How does an antibody grip a surface that is both oily and charged? This site on cytochrome c' from Magnetospirillum molischianum sets nonpolar helical side chains among lysines, beside a loop with exposed backbone. A binder must cover the former while making up for the water it strips from the polar groups.

Target: QQSKPEDLLKLRQGLMQTLKSQWVPIAGFAAGKADLPADAAQRAENMAMVAKLAPIGWAKGTEALPNGETKPEAFGSKSAEFLEGWKALATESTKLAAAAKAGPDALKAQAAATGKVCKACHEEFKQD

Starting antibody Fv: VH: EVTLKESGPALVKPTQTLTLTCTFSGFSIGASGIVAGWIRQPPGKALEWLANILRSDEKNYNPSLKNRLTISKDTSKNQVVLTMTNMDPVDTATYYCARPTVDDDDVWGQGTMVTVSS VL: DIQMTQSPSSLSASVGDRVTITCLASEDVLWALAWYQQKPGKAPKLLIYAADDLASGVPSRFSGSGSGTDYTLTISSLQPEDFATYYCQQEYFVPYTFGGGTKVEIK

Predicted starting complex, target first:
């Protein structure tokens, strides 16, 4: 039994929603919108886990899914760079968890670095 | 039930300093700390974020107004205070205080109109 | 400053219509985006936070979507009380800039 293309799109969307739900409170703190979340370290660990799972949602054969937001290059000519992007996010999210334990200044600095990894992937692989 | 009410002068002359207070009811800012912000809206125009103060007492300001703005809290009066120096007619606006929530509990004051005129 | 380009600036619609408002950020705001509703003479009211999370007490006909630089507010079936001006706001980086607003008017 292979996964249907629409089921893989749901998985992709679910992983992204999970990532968002963990990231936004940390980003709010880093941006100066809100105080440090009590669960920041756990949220960052969850982000690392999501980043490790993410390649499943962009499996080969899903390049042309309707409503897909990922450029075809991620599945072909630049698939190694796309995978490295997720690995980089996993690495930066692990550092984010450590920074959350170290203190507010460390967390703010690492959140900026982690956000840059997110943005870089969007700039290269997110369809407009 | 937390409510916020802005107060301060309705008319200010150019170059004067504006002081606005935001009084909290139903919540003690001394006991719990506070997250609060100030936003203004010139007549018929879009909203403009000015400043906030966090529970940690971290303060953030709109960089275009940074040298003119000071935000503070006065726990003895249960108030958050905004001071804006060197007022100009372009600063005429409705000024709101808001307790920006984490996520889904948004509380705004009803706003106070400040007119800057000779 | 992150520029928030909101479109359209105004629209006319009838009760029951589906309404879509867009907000384009000059750089990626990583879901740090809120939508507000404002009626004349009143303070803004939060509708959507974190791009697509519905604020407490807001009807389910309101929804948000998007990521990166492109965000959308949708009203699935416009009601008489929905005629208002709508603003997006990014909260990713100081200053937390608002869009220019979209006035939704009765047709």
């Amino acid at each position: 039994q292979q996964s249907k293309p629409e089921d893989l799109l749901k998985l992709r969307q679910g992983l992204m929603q999970t990532l968002k739900s963990q990231w936004v409170p940390i980003a709010g703190f880093a941006a100066g919108k809100a105080d440090l979340p009590a669960d920041a370290a756990q949220r960052a660990e969850n982000m690392a886990m999501v980043a490790k799972l993410a390649p499943i949602g962009w499996a080969k054969g899903t390049e042309a899914l309707p409503n897909g937001e990922t450029k075809p290059e991620a599945f072909g000519s630049k698939s190694a760079e796309f995978l490295e992007g997720w690995k980089a996010l996993a690495t930066e999210s692990t550092k984010l968890a450590a920074a959350a334990k170290a203190g507010p200044d460390a967390l703010k600095a690492q959140a900026a670095a982690t956000g840059k990894v997110c943005k870089a992937c969007h700039e290269e692989f997110k369809q407009d | 039930e937390v409510t916020l009410k802005e107060s301060g002068p309705a008319l200010v002359k150019p170059t004067q300093t504006l002081t606005l207070t935001c009084t909290f009811s139903g919540f003690s800012i001394g006991a719990s700390g506070i997250v609060a912000g100030w936003i203004r809206q010139p007549p018929g125009k879009a909203l403009e974020w000015l400043a906030n103060i966090l529970r940690s007492d971290e303060k953030n300001y709109n960089p275009s107004l940074k040298n003119r703005l000071t935000i503070s809290k006065d726990t003895s009066k249960n108030q958050v205070v905004l001071t804006m120096t060197n007022m100009d007619p372009v600063d005429t606006a409705t000024y709101y205080c808001a307790r920006p929530t984490v996520d889904d509990d948004d509380v705004w004051g009803q706003g106070t109109m400040v007119t800057v005129s000779s | 400053d992150i520029q928030m380009t909101q479109s359209p600036s105004s629209l006319s619609a009838s009760v029951g219509d589906r309404v879509t408002i867009t907000c384009l950020a000059s750089e990626d705001v990583l879901w740090a985006l809120a939508w507000y509703q404002q009626k004349p003479g009143k303070a803004p009211k939060l509708l959507i936070y974190a791009a697509d999370d519905l604020a407490s007490g807001v009807p389910s006909r309101f929804s948000g979507s998007g990521s990166g630089t492109d965000y959308t507010l949708t009203i699935s079936s416009l009601q008489p009380e929905d005629f208002a001006t709508y603003y997006c706001q990014q909260e990713y980086f100081v200053p937390y800039t608002f869009g220019g607003g979209t006035k939704v008017e009765i047709k």

Binder residues are marked VH or VL, and numbering runs sequentially along each chain rather than by an antibody scheme. All structures and outcomes here come from computation, not from experiment. The starting Fv is our first working design.

## Design 1: VH T101G

VH T101, in CDR-H3, hydrogen-bonds through its backbone to target K33. Is the T101G variant worse at binding than the working design?

Prediction: No, they are comparable, and threonine stays. Glycine makes no steady contact, while VH R55 gains a salt bridge to target D35. The lost bond may be minor, or offset elsewhere.

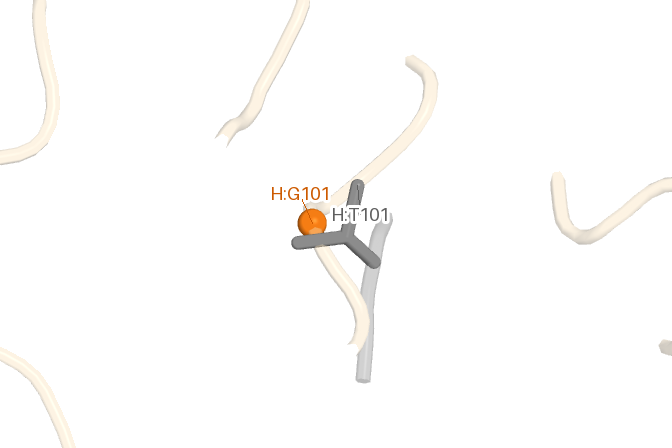
VH T101G, with the old side chain gray and the new orange; target residues, blue in close-ups, are too distant to appear here. Throughout, dashed lines are the polar contacts of just the one model drawn; a bond that most other predictions lack is treated as absent in the text.

## Design 2: VH N60Y

VH N60, in CDR-H2, hydrogen-bonds to the backbone of target G32. After N60Y, does the antibody bind more or less avidly?

Prediction: Apparently neither, so the working design stands. Tyrosine lies against target A31 and G32 and bonds to K108, but VH R55 and S56 each lose a hydrogen bond to target D35. Gains and losses may cancel.

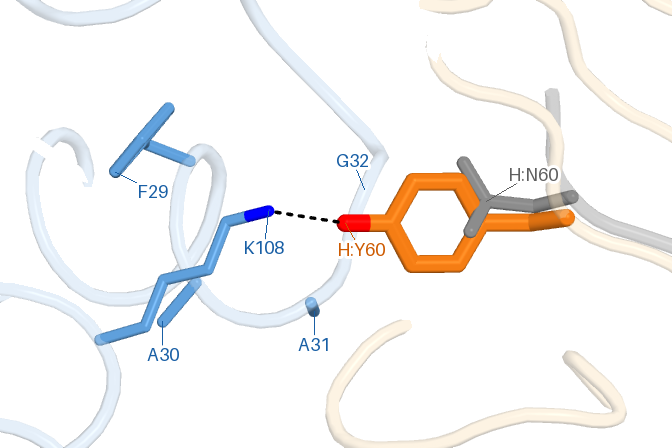
VH N60Y with target F29, A30, A31, G32 and K108.

## Design 3: VL A32L

VL A32, in CDR-L1, has no lasting contact with the target. Suppose A32L were present. Would the antibody become a poorer binder?

Prediction: No, a better one, and A32L is carried forward. Leucine reaches V24 and A27 on a target helix, probably burying nonpolar surface that alanine is too short to cover.

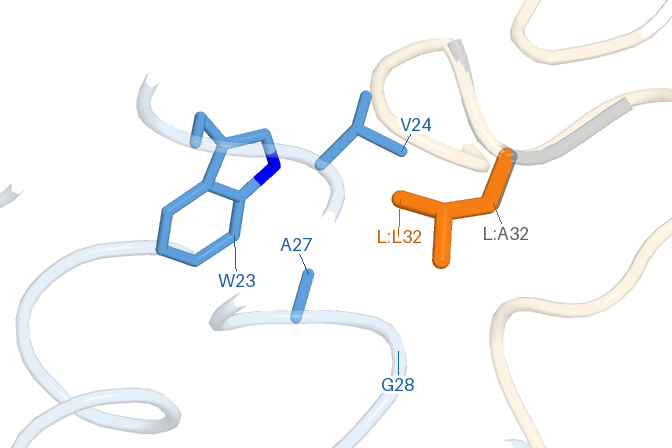
VL A32L with target W23, V24, A27 and G28.

## Design 4: VH R55H

VH R55, in CDR-H2, rests against target D35 and bonds to it through the backbone. How does predicted affinity change with R55H?

Prediction: It rises slightly, and R55H joins the working design. Histidine keeps the backbone bond and gives up the packing. These contacts do not explain the gain.

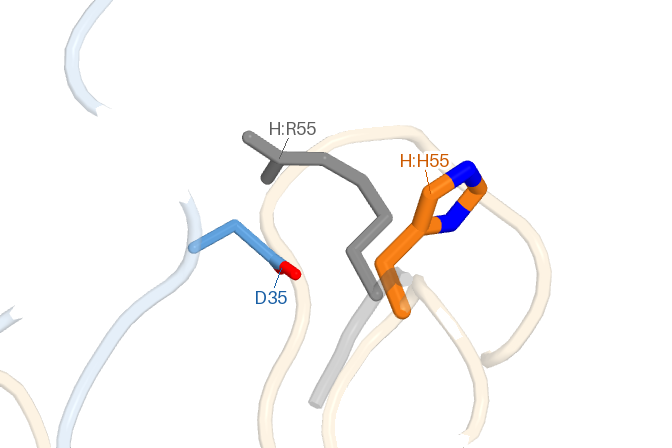
VH R55H with target D35.

## Design 5: VH T101G

In the present working design, VH T101 only grazes target K33. Does T101G bind worse in this setting?

Prediction: No, the two are again comparable, and threonine remains. Glycine holds no steady contact, and VL E27 loses its salt bridge to target K119. The threonine side chain seems to contribute little in either background.

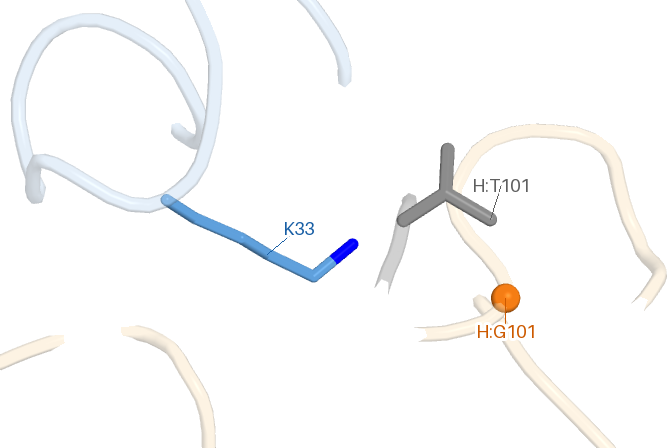
VH T101G with target K33.

## Design 6: VH I34Y

VH I34, in CDR-H1, just brushes target D35. With I34Y, is binding more or less avid?

Prediction: It looks unchanged, and isoleucine is retained. Tyrosine also merely brushes target D35, though some contacts shift elsewhere. This position probably lies too near the rim for a ring to help.

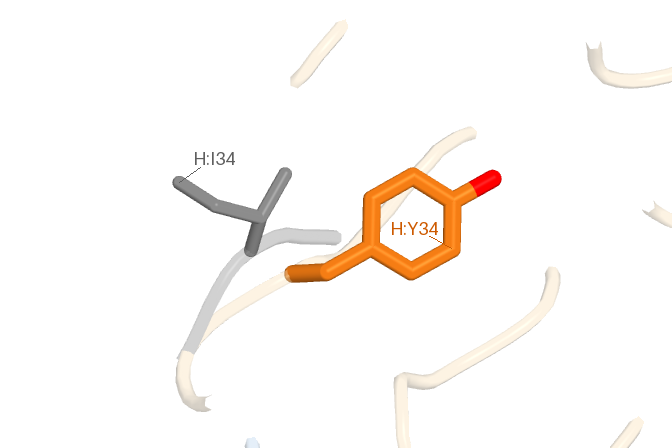
VH I34Y, with no target residue near enough to draw.

## Design 7: VH L54R

VH L54, in CDR-H2, sits against G32 and D35 of the target loop. Would L54R make this a poorer binder?

Prediction: Yes, a poorer one, so leucine stays. Arginine bonds to the backbone of target F29 and A34 and touches F29 and G32, but the salt bridge from VH E58 to target K108 disappears. Losing that pair and partly burying a charge may cost more than the new bonds repay.

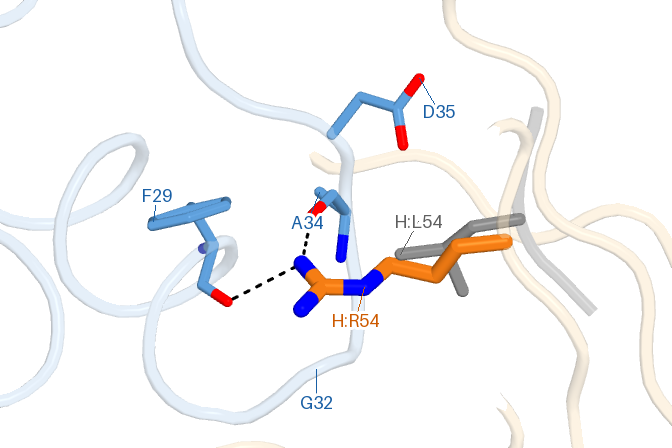
VH L54R with target F29, G32, A34 and D35.

## Design 8: VH N60Y

VH N60 still bonds to the backbone of target G32. What does N60Y do to predicted affinity alongside VL A32L + VH R55H?

Prediction: It rises slightly, and N60Y is kept. Tyrosine again covers target A31 and G32 and bonds to K108. This time nothing is lost elsewhere: VH V35 gains target A34 and D35, and VH L54 gains target F29. The ring's value seems to depend on how its neighbours settle.

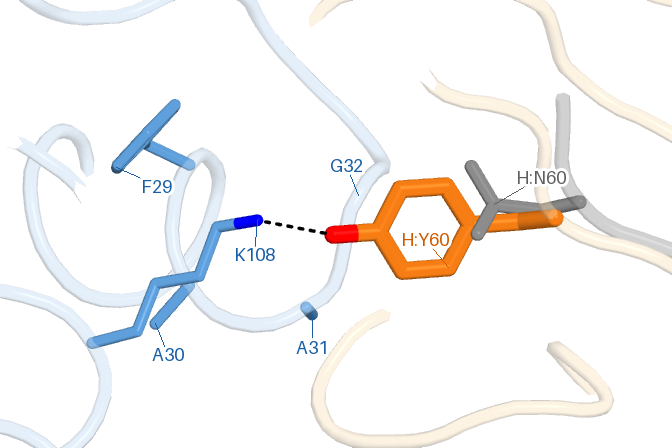
VH N60Y beside target F29 through G32 and K108.

## Design 9: VH G33V

VH G33, in CDR-H1, makes a backbone hydrogen bond to target D35. Is the G33V variant worse at binding than the working design?

Prediction: Yes, worse, and it is set aside. Valine touches target D35 without that bond, and several packing contacts go, including VH L54 with target F29. A branched side chain may disturb a close fit that glycine allows.

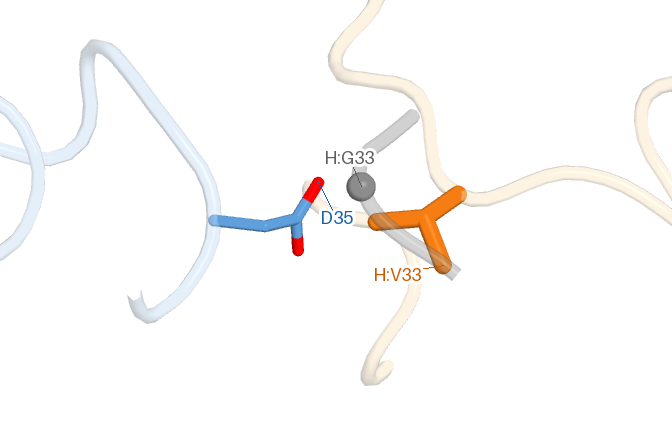
VH G33V with target D35.

## Design 10: VL D28Q

VL D28, in CDR-L1, lies against target K119, bonds to it through the backbone, and hydrogen-bonds to target H122. After D28Q, does the antibody bind more or less avidly?

Prediction: Probably less avidly, so aspartate stays. Glutamine still bonds to both residues, but neighbouring VL E27 loses its salt bridge to target K119. Removing a negative charge near that lysine may be the cost.

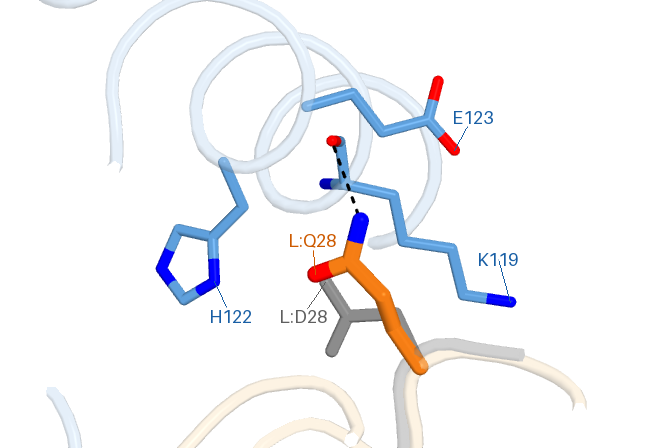
VL D28Q with target K119, H122 and E123.

## Design 11: VH E58Y

VH E58, in CDR-H2, forms a salt bridge with target K108. Suppose E58Y were present. Would binding be poorer?

Prediction: Yes, poorer, and glutamate is retained. Tyrosine bonds to target D105 instead, and VH Y60 also loses its bond to target K108. One neutral hydrogen bond apparently cannot replace both links to the lysine.

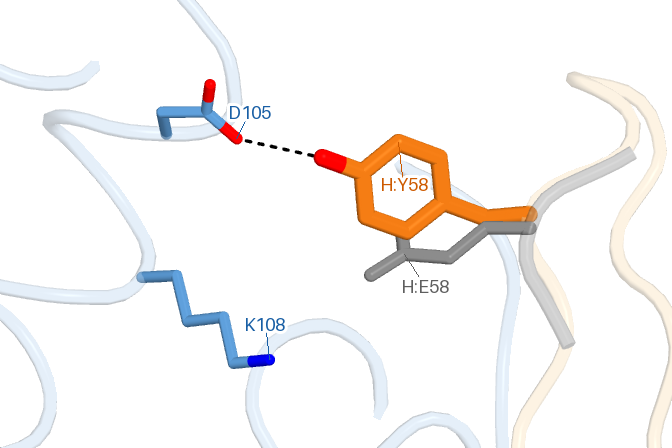
VH E58Y with target D105 and K108.

## Design 12: VH G33Y

VH G33 offers target D35 a backbone hydrogen bond. Which way does predicted affinity move with G33Y?

Prediction: It falls, and glycine remains. Tyrosine scarcely reaches target D35, and although other backbone groups bond to that residue, VH L54 again leaves target F29. As with valine, added bulk seems to upset the local fit.

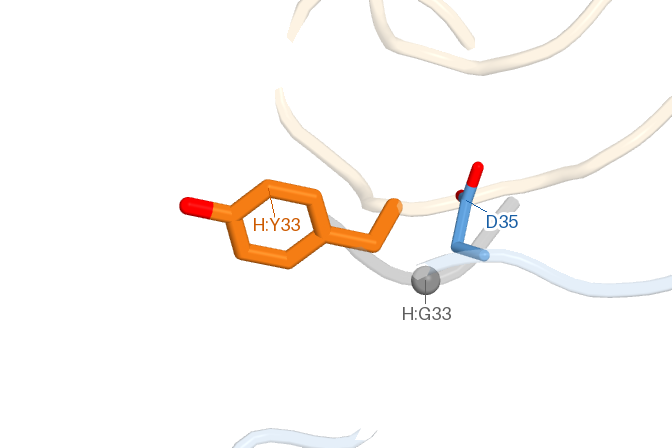
VH G33Y with target D35.

## Design 13: VL D28T

VL D28 engages K119 and H122 on a target helix. Does the D28T variant bind worse than the working design?

Prediction: Probably yes, and it is not kept. Threonine still touches target K119 and gains a bond to E123, but loses the bonds to K119 and H122. Both neutral replacements point the same way, suggesting that the charge matters.

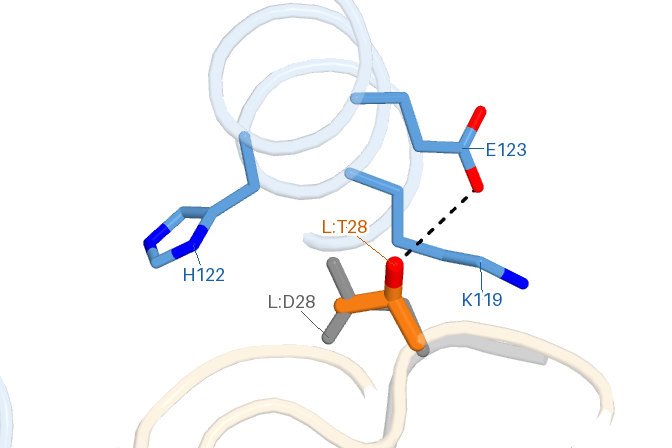
VL D28T with target K119, H122 and E123.

## Design 14: VL Y96N

VL Y96, in CDR-L3, bonds to the backbone of target A31, G32 and K33 and presses against A31 and K33. After Y96N, is binding more or less avid?

Prediction: Apparently neither, and tyrosine stays. Asparagine hardly meets the loop, but VL Y92 shifts onto target W23 and A27, and VL V94 reaches target A31. That repacking may compensate.

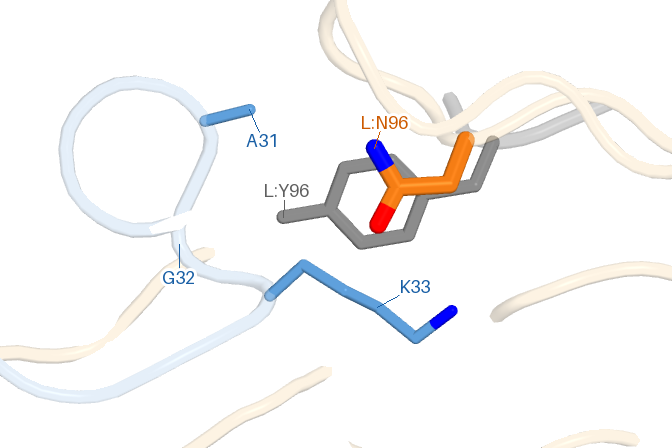
VL Y96N with target A31, G32 and K33.

## What the target asks of a binder

The best design overall is VL A32L + VH R55H + VH N60Y, predicted to bind far better than the start, through a confidently modelled interface.

Final sequence: VH: EVTLKESGPALVKPTQTLTLTCTFSGFSIGASGIVAGWIRQPPGKALEWLANILHSDEKYYNPSLKNRLTISKDTSKNQVVLTMTNMDPVDTATYYCARPTVDDDDVWGQGTMVTVSS VL: DIQMTQSPSSLSASVGDRVTITCLASEDVLWLLAWYQQKPGKAPKLLIYAADDLASGVPSRFSGSGSGTDYTLTISSLQPEDFATYYCQQEYFVPYTFGGGTKVEIK

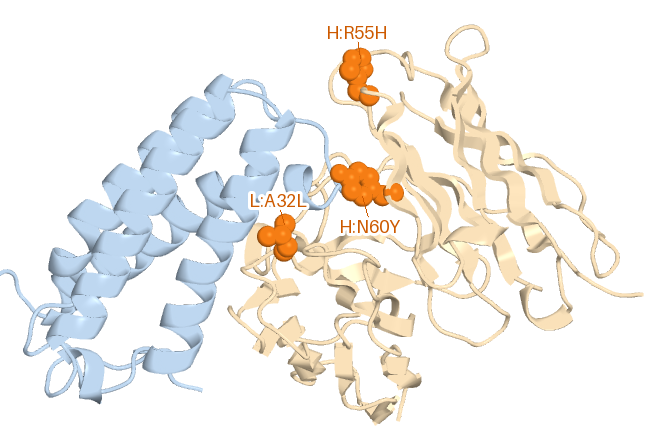
The whole final complex, with the target pale blue, the binder pale orange and side chains that differ from the start as orange spheres.

On the helices, the predictions favor nonpolar coverage, with leucine at VL 32 over target V24 and A27. Nearby VL L30 and W31 lie against target W23, though neither is varied here.

For the lysines, they favor acids: VH E58 at target K108 and, less certainly, VL D28 near target K119. The model also pairs VL D52 and D53 with target K20, and VL E91 with target K33, all untested by replacement.

Along the target loop, they favor glycine at VH 33 and leucine at VH 54, with slight preferences for histidine at VH 55 and, depending on background, tyrosine at VH 60. VH 34, VH 101 and VL 96 tolerate the replacements tried. The predictions argue against bulk at VH 33, arginine at VH 54, and trading the acid at VH 58, or probably VL 28, for a neutral hydrogen-bonding side chain.